Scientist: What surface does this minibinder cover? The target is a WXG100 family type VII secretion target from Sporolactobacillus shoreae.

Target sequence: MRAMTKGGGGEISLNPGELERFAVRAQAISEIFQNKIEPEIGKLARLGYYADGEAADTFTKYRQALEKMRDVGDFYARAAQLLMFVAESMASQDEALAQAYDEGAVQ

Starting binder, 79 residues: MSRRYKERRAIVYAFQEALRLYKSAVKEFFKELADDDDDDDDDSEEITEVKPDVKEKLKEALKEMDDMEKLAEKILKKM

The predicted pose of the binder on its target:
Amino acid sequence: MRAMTKGGGGEISLNPGELERFAVRAQAISEIFQNKIEPEIGKLARLGYYADGEAADTFTKYRQALEKMRDVGDFYARAAQLLMFVAESMASQDEALAQAYDEGAVQ
Amino acid sequence: MSRRYKERRAIVYAFQEALRLYKSAVKEFFKELADDDDDDDDDSEEITEVKPDVKEKLKEALKEMDDMEKLAEKILKKM
Repeated sequence: MRAMTKGGGGEISLNPGELERFAVRAQAISEIFQNKIEPEIGKLARLGYYADGEAADTFTKYRQALEKMRDVGDFYARAAQLLMFVAESMASQDEALAQAYDEGAVQ
Repeated sequence: MSRRYKERRAIVYAFQEALRLYKSAVKEFFKELADDDDDDDDDSEEITEVKPDVKEKLKEALKEMDDMEKLAEKILKKM
């Protein structure tokens, strides 16, 4: 196994708390899209049921934009969940090591 | 340990690349909305009120997405 690291400092300086803050920021972005932008574009898209001609083309653009904005919101929500999972995995690894020391000392 | 470290770094790097792509898509839509403002009279009062609100919220989202990209870059530099 090859030890290719950027110098062990990176692991020490990137703790679960920093990853949790990263996840919180990603969740906040997803909420802007899901709760503020998507509902408003949805209003514009629904008006297209009555549109024709050149107006129909505009509302088709709104429906396409809505799908893209949903993709953005979904991405950030999934990113938040994944980053939180990574942070929790790092914290669990630290706890497991601490318990192994305690159990090893008793046994 | 270095395998898990490399995997975590690859995950953050992938997020940074995706962040750039999604920000570009949002910018494209924002520009499209801004270009349409001066063309014609609005069809309804509801469109007149909603369209500027969408543009304002898109500006807010783009600012947060920029901050997120900078944060991802800082994390990658530490790794």

Colleague: It covers a long, mostly hydrophobic stretch of the target's helices, dotted with charged residues. The binder's first helix lies against target Val72, Phe75 and Tyr76, and its second runs from target Leu47 past Phe33 to Phe22. Every structure and outcome here is a computational prediction, and none comes from an assay.

Scientist: What does p.Tyr22Asp + p.Leu58Ser do to the binder?

Colleague: Predicted affinity falls steeply. Binder Tyr22 originally rests against target Asp71, Val72 and Phe75, and binder Leu58 against target Ile37. The mutant has no reliable pose. Putting a carboxylate near an acid while removing hydrophobic surface from both helices plausibly hurts.

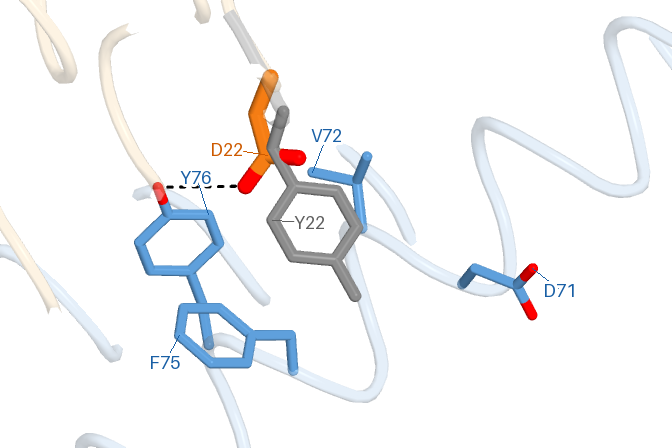
Binder p.Tyr22Asp beside target Asp71, Val72, Phe75 and Tyr76, with the old side chain gray, the new one orange and the target blue. Each close-up shows one of several predicted models, with close polar atoms joined by dashes; the text counts only contacts that most of the models share.

Scientist: And p.Tyr22Gln + p.Ala61Val?

Colleague: This pair is predicted to be very damaging. Glutamine removes the ring without adding charge, and valine adds bulk where binder Ala61 meets target Phe33. Crowding is possible, but the new contacts are uncertain and either substitution could be responsible.

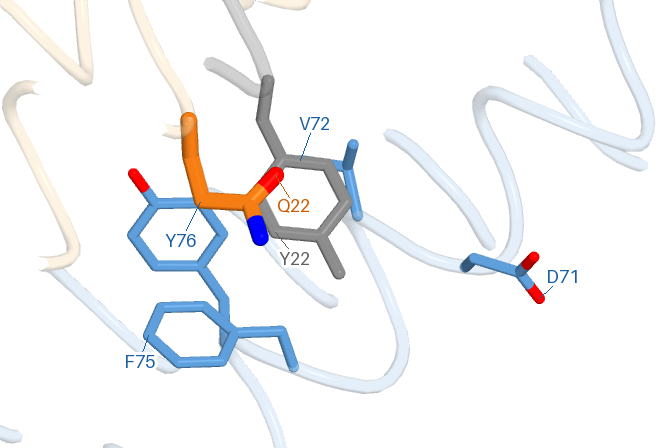
Binder p.Tyr22Gln with target Asp71, Val72, Phe75 and Tyr76.

Scientist: How about p.Tyr5Arg + p.Leu19Tyr + p.Lys77Arg?

Colleague: It is predicted to diminish binding greatly, leaving no dependable placement. Binder Tyr5 and Lys77 have little or no contact, whereas Leu19 nestles against target Phe75 and Tyr76. I suspect tyrosine is too large there.

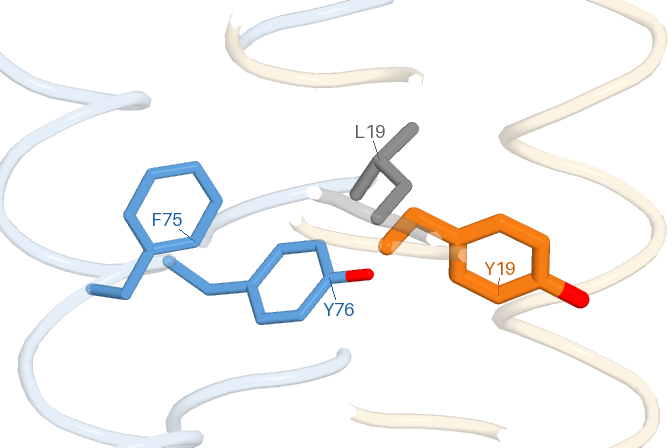
Binder p.Leu19Tyr beside target Phe75 and Tyr76.

Scientist: What happens with p.Phe15Met + p.Leu19Met + p.Val50Ile + p.Ala61Gln?

Colleague: Predicted affinity falls far below the start. All four positions contact the target, including binder Phe15, which covers target Ala79, Leu82 and Leu83. Flexible methionines may fit less snugly and glutamine may crowd target Phe33, though no trustworthy pose shows this.

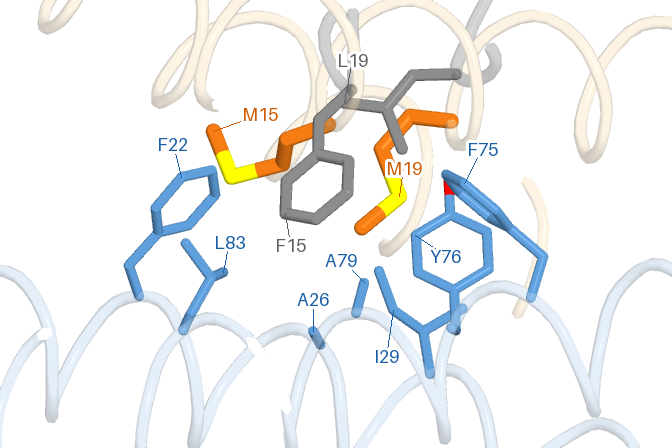
Binder p.Phe15Met + p.Leu19Met, overlaid on the earlier pose, near target Phe75, Tyr76, Ala79 and Leu83.

Scientist: And with p.Arg4Glu + p.Phe15Ile + p.Met65Glu?

Colleague: That is predicted to be severely damaging, and the binder finds no convincing pose. Its Arg4 has no steady partner, but its Met65 sits among target Ile29, Phe33 and Tyr76, where burying a charge is probably costly. Losing the ring at binder position 15 may add to that.

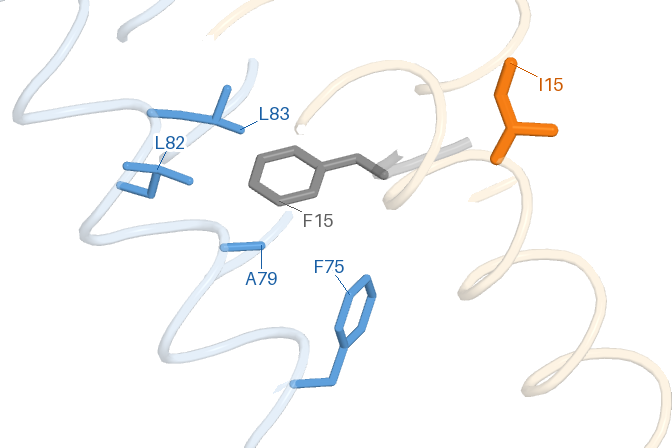
Binder p.Phe15Ile, overlaid on the earlier pose, with target Phe75, Ala79, Leu82 and Leu83.

Scientist: What about p.Lys6Val + p.Val26Tyr?

Colleague: Predicted affinity falls sharply. Binder Lys6 makes no lasting contact, while Val26 fits against target Phe33, Met69 and Val72. Tyrosine may overfill that space, although the mutant's placement is unresolved.

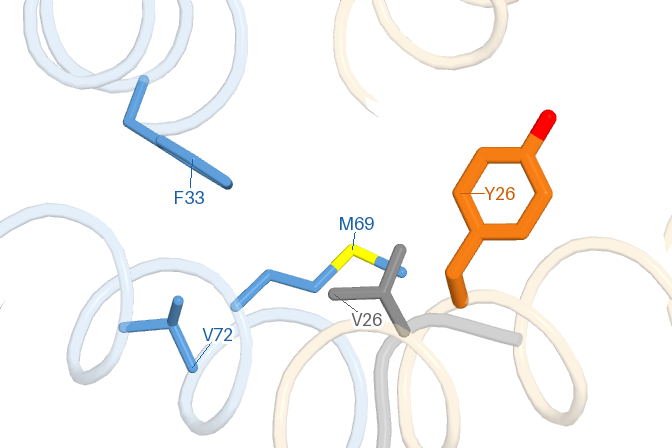
Binder p.Val26Tyr among target Phe33, Met69 and Val72.

Scientist: How does p.Tyr22Trp + p.Glu32Lys fare?

Colleague: It is predicted to diminish binding drastically. Tryptophan may be too wide for the tyrosine's place, and binder position 32, which grazes target Lys61, turns from negative to positive. Without a credible pose, both explanations are guesses.

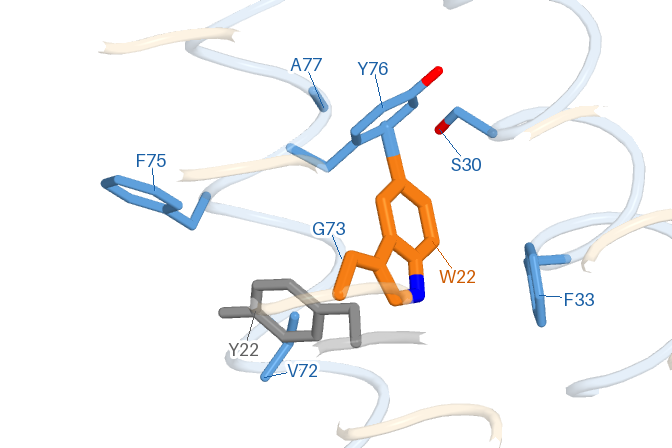
Binder p.Tyr22Trp near target Phe33, Val72, Phe75 and Tyr76.

Scientist: And p.Asp42Lys + p.Lys57Tyr + p.Ala72Ile?

Colleague: Predicted affinity rises, making this the best design so far. In the second helix, Tyr57 keeps the lysine's contacts with target Lys36 and Ile37 and adds Glu40, while binder Ile72 offers target Phe22 a larger hydrophobic partner. Binder Lys42, in the loop, only brushes target Glu54, and binder Arg8 gains a hydrogen bond to target Gln93. Fuller packing is a likely reason, and all three substitutions carry forward.

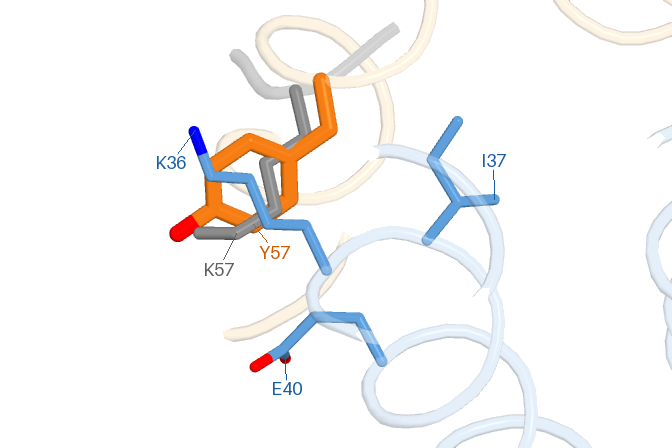
Binder p.Lys57Tyr with target Lys36, Ile37 and Glu40.

Scientist: What does adding p.Ile11Met + p.Lys78Arg do?

Colleague: It is predicted to boost binding, so both are kept. Binder Arg78 stays against target Ile12 and forms a salt bridge with target Glu18. That may outweigh the losses: binder Met11 only skims target Val86, where isoleucine met both Leu82 and Val86, and binder Arg8 loses its hydrogen bond.

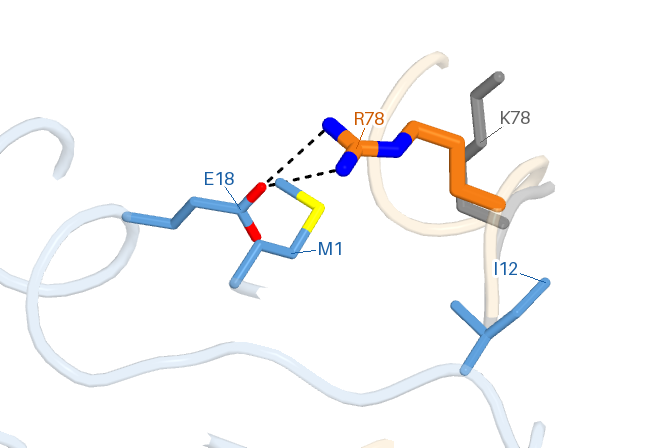
Binder p.Lys78Arg near target Ile12 and Glu18, with the old binder overlaid on the new pose.

Scientist: How about p.Asp36Asn + p.Lys51Glu + p.Ile72Leu?

Colleague: Predicted affinity falls, and the mutant is dropped. Binder Glu51 gains contact with target Leu44 and a hydrogen bond to target Tyr62, binder Leu72 still meets target Phe22, and binder position 36 stays peripheral. However, binder Glu64 and Met68 lose target Ile32 and Ile29, respectively. The contacts offer no clear explanation.

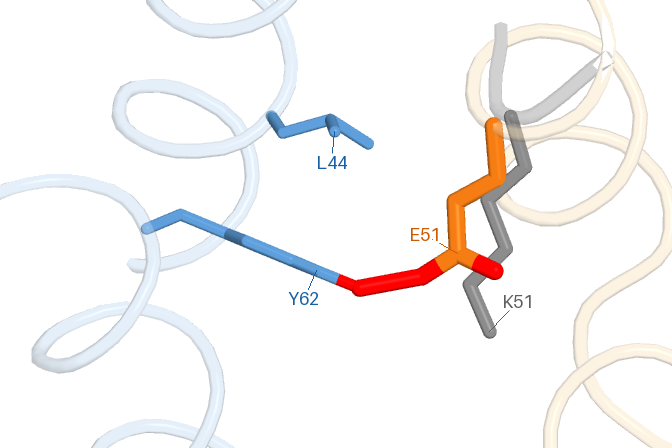
Binder p.Lys51Glu near target Leu44 and Tyr62, with the old binder overlaid on the new pose.

Scientist: And p.Asp53His + p.Ala61Trp?

Colleague: The pair is predicted to be highly damaging. His53 removes a negative charge near target Glu40, and binder Trp61 reaches beyond target Phe33 to Ile29, Ile32, Ile37, Met69 and Val72. Yet binder Val26 and Met65 lose target Phe33, and binder Tyr57 loses target Ile37. The large ring seems to gain its contacts by displacing its neighbors.

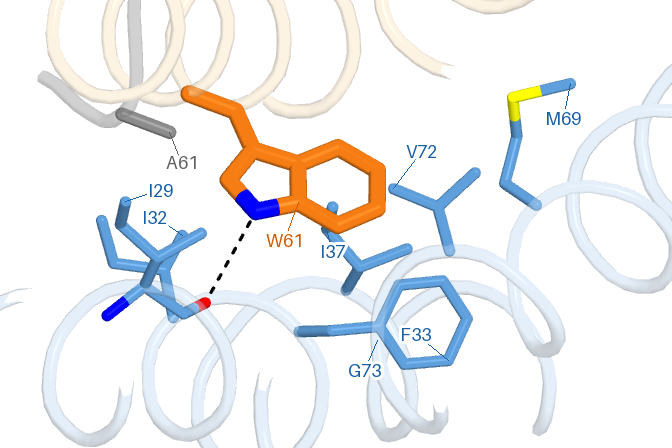
Binder p.Ala61Trp among target Ile29, Ile32, Phe33, Ile37, Met69 and Val72.

Scientist: What about p.Leu19Ile + p.Val54Leu?

Colleague: This is predicted to be advantageous and becomes the best design so far. Binder Ile19 retains target Phe75 and Tyr76, while binder Leu54 adds target Ile37 to Glu40 and Ile41. The extra carbon may fill a small gap, though neither substitution is isolated.

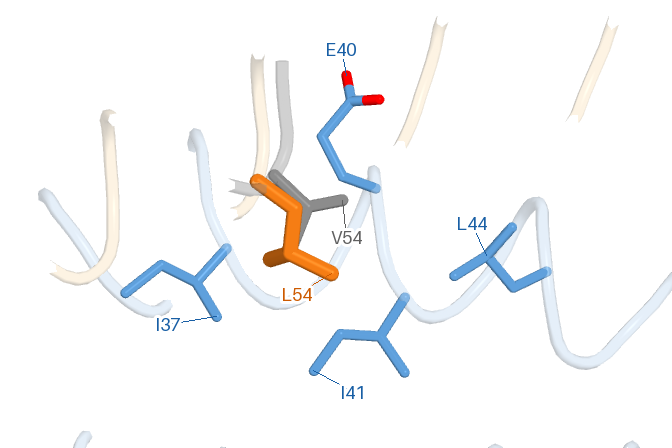
Binder p.Val54Leu with target Ile37, Glu40, Ile41 and Leu44.

Scientist: How does p.Arg3Pro + p.Tyr22Asn + p.Lys51Ile do?

Colleague: It is predicted to be tolerated, with no real change, and is not kept. Binder Asn22 holds target Val72 and trades Asp71 and Phe75 for Tyr76, while binder Pro3 and Ile51 make little or no contact. So the ring at position 22 appears dispensable in this design.

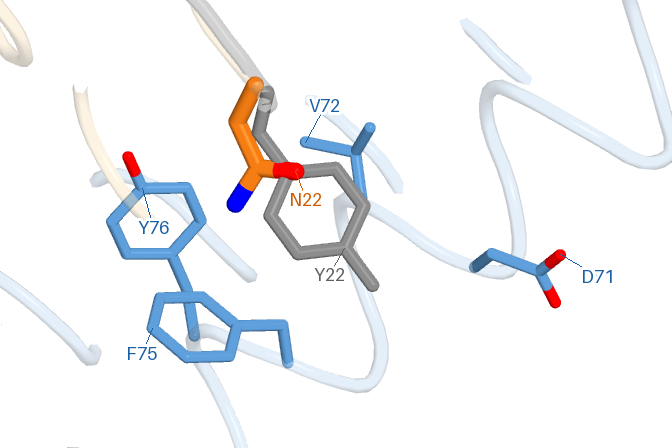
Binder p.Tyr22Asn beside target Asp71, Val72, Phe75 and Tyr76.

Scientist: And p.Tyr22Asn + p.Phe29Leu + p.Met68Leu + p.Leu71Ala?

Colleague: Predicted affinity rises, and all four carry forward. Binder Asn22 now hydrogen bonds to target Tyr76. Binder Leu29 keeps target Ala65 and Met69 but loses Ile41. Binder Leu68 keeps target Arg25 and swaps Ala26 and Ile29 for Phe22, which binder Ala71 largely vacates. Elsewhere, binder Arg8 regains target Gln93, and binder Glu64 loses its salt bridge to target Arg25. The shorter side chains may settle together better, but none earns the credit alone.

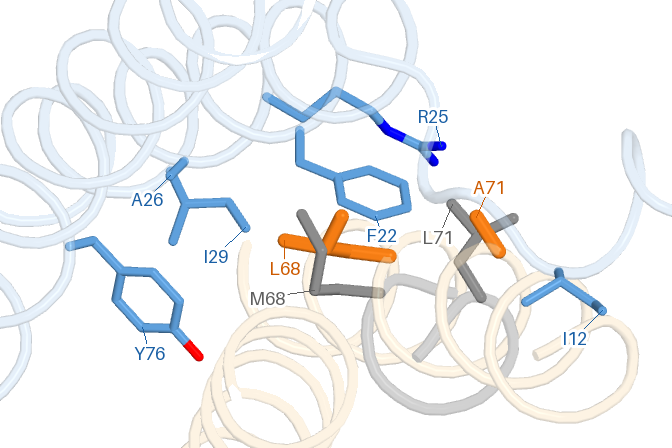
Binder p.Met68Leu + p.Leu71Ala near target Phe22, Arg25, Ala26 and Ile29.

Scientist: What happens with p.Arg3Pro + p.Arg4Glu?

Colleague: Predicted affinity holds about level, so neither is adopted. Both positions lie at the binder's tip, with little or no contact before and none that persists after. Binder Arg8 loses its hydrogen bond, perhaps offset by a salt bridge from binder Asp36 to target Lys61.

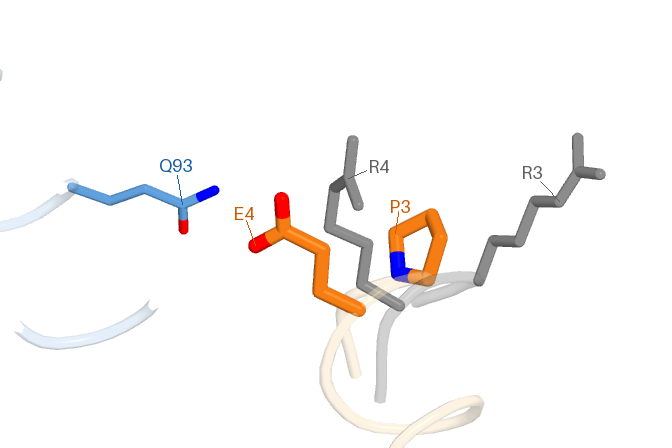
Binder p.Arg3Pro + p.Arg4Glu with target Gln93.

Scientist: And with p.Arg4Glu + p.Ala25Ile + p.Val50Glu + p.Glu64Lys?

Colleague: These are predicted to be tolerated without benefit, leaving the best design so far unchanged. Binder Glu50 gives up valine's packing against target Glu40, Lys43 and Leu44 and brings a like charge near Glu40. A hydrogen bond from binder Glu4 to target Gln93 may help compensate. Binder Ile25 makes only glancing contacts, and Lys64 retains target Ile29 and Ile32.

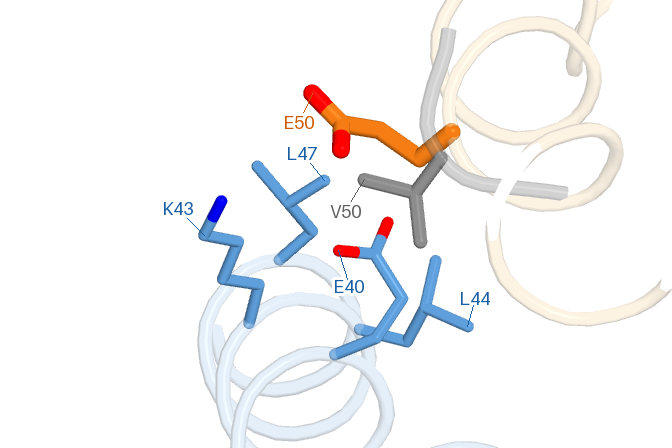
Binder p.Val50Glu beside target Glu40, Lys43, Leu44 and Leu47.

Scientist: Which design is best overall?

Colleague: It carries p.Ile11Met + p.Leu19Ile + p.Tyr22Asn + p.Phe29Leu + p.Asp42Lys + p.Val54Leu + p.Lys57Tyr + p.Met68Leu + p.Leu71Ala + p.Ala72Ile + p.Lys78Arg. Its predicted affinity is far above the start, and its interface is confidently modelled.

Final sequence: MSRRYKERRAMVYAFQEAIRLNKSAVKELFKELADDDDDDDKDSEEITEVKPDLKEYLKEALKEMDDLEKAIEKILKRM

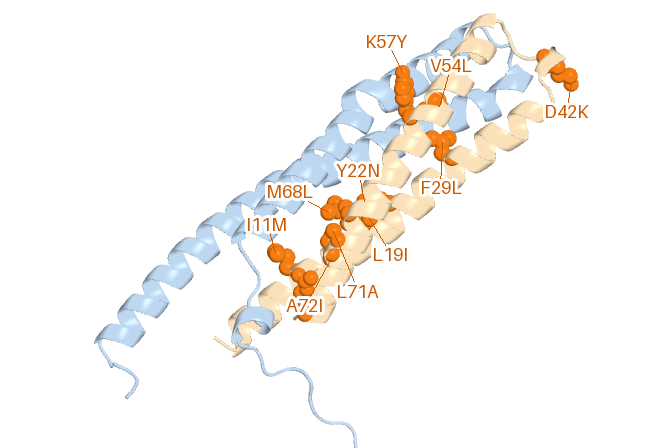
The final complex, with the target pale blue, the binder pale orange and side chains that differ from the start as orange spheres.

Scientist: So what does this target want from a binder?

Colleague: The predictions favor two helices with closely fitted, mostly hydrophobic faces, although grouped substitutions make each preference an inference. On the binder's first helix, they favor aromatic Phe15, aliphatic Ile19, Val26 and Leu29, and hydrogen bonds from Asn22 and Arg8 to target Tyr76 and Gln93.

On the second, they favor binder Leu54 and Tyr57 near target Glu40, a small binder Ala61 against target Phe33, and a nonpolar binder Met65. Binder Leu68, Ile72 and Ile75 cover target Phe22.

They disfavor mutants with big rings at binder positions 19, 26 or 61, with aspartate, glutamine or tryptophan at 22, or with polar replacements at 58 or 65. Extra contacts appear worthwhile mainly when the surrounding packing survives.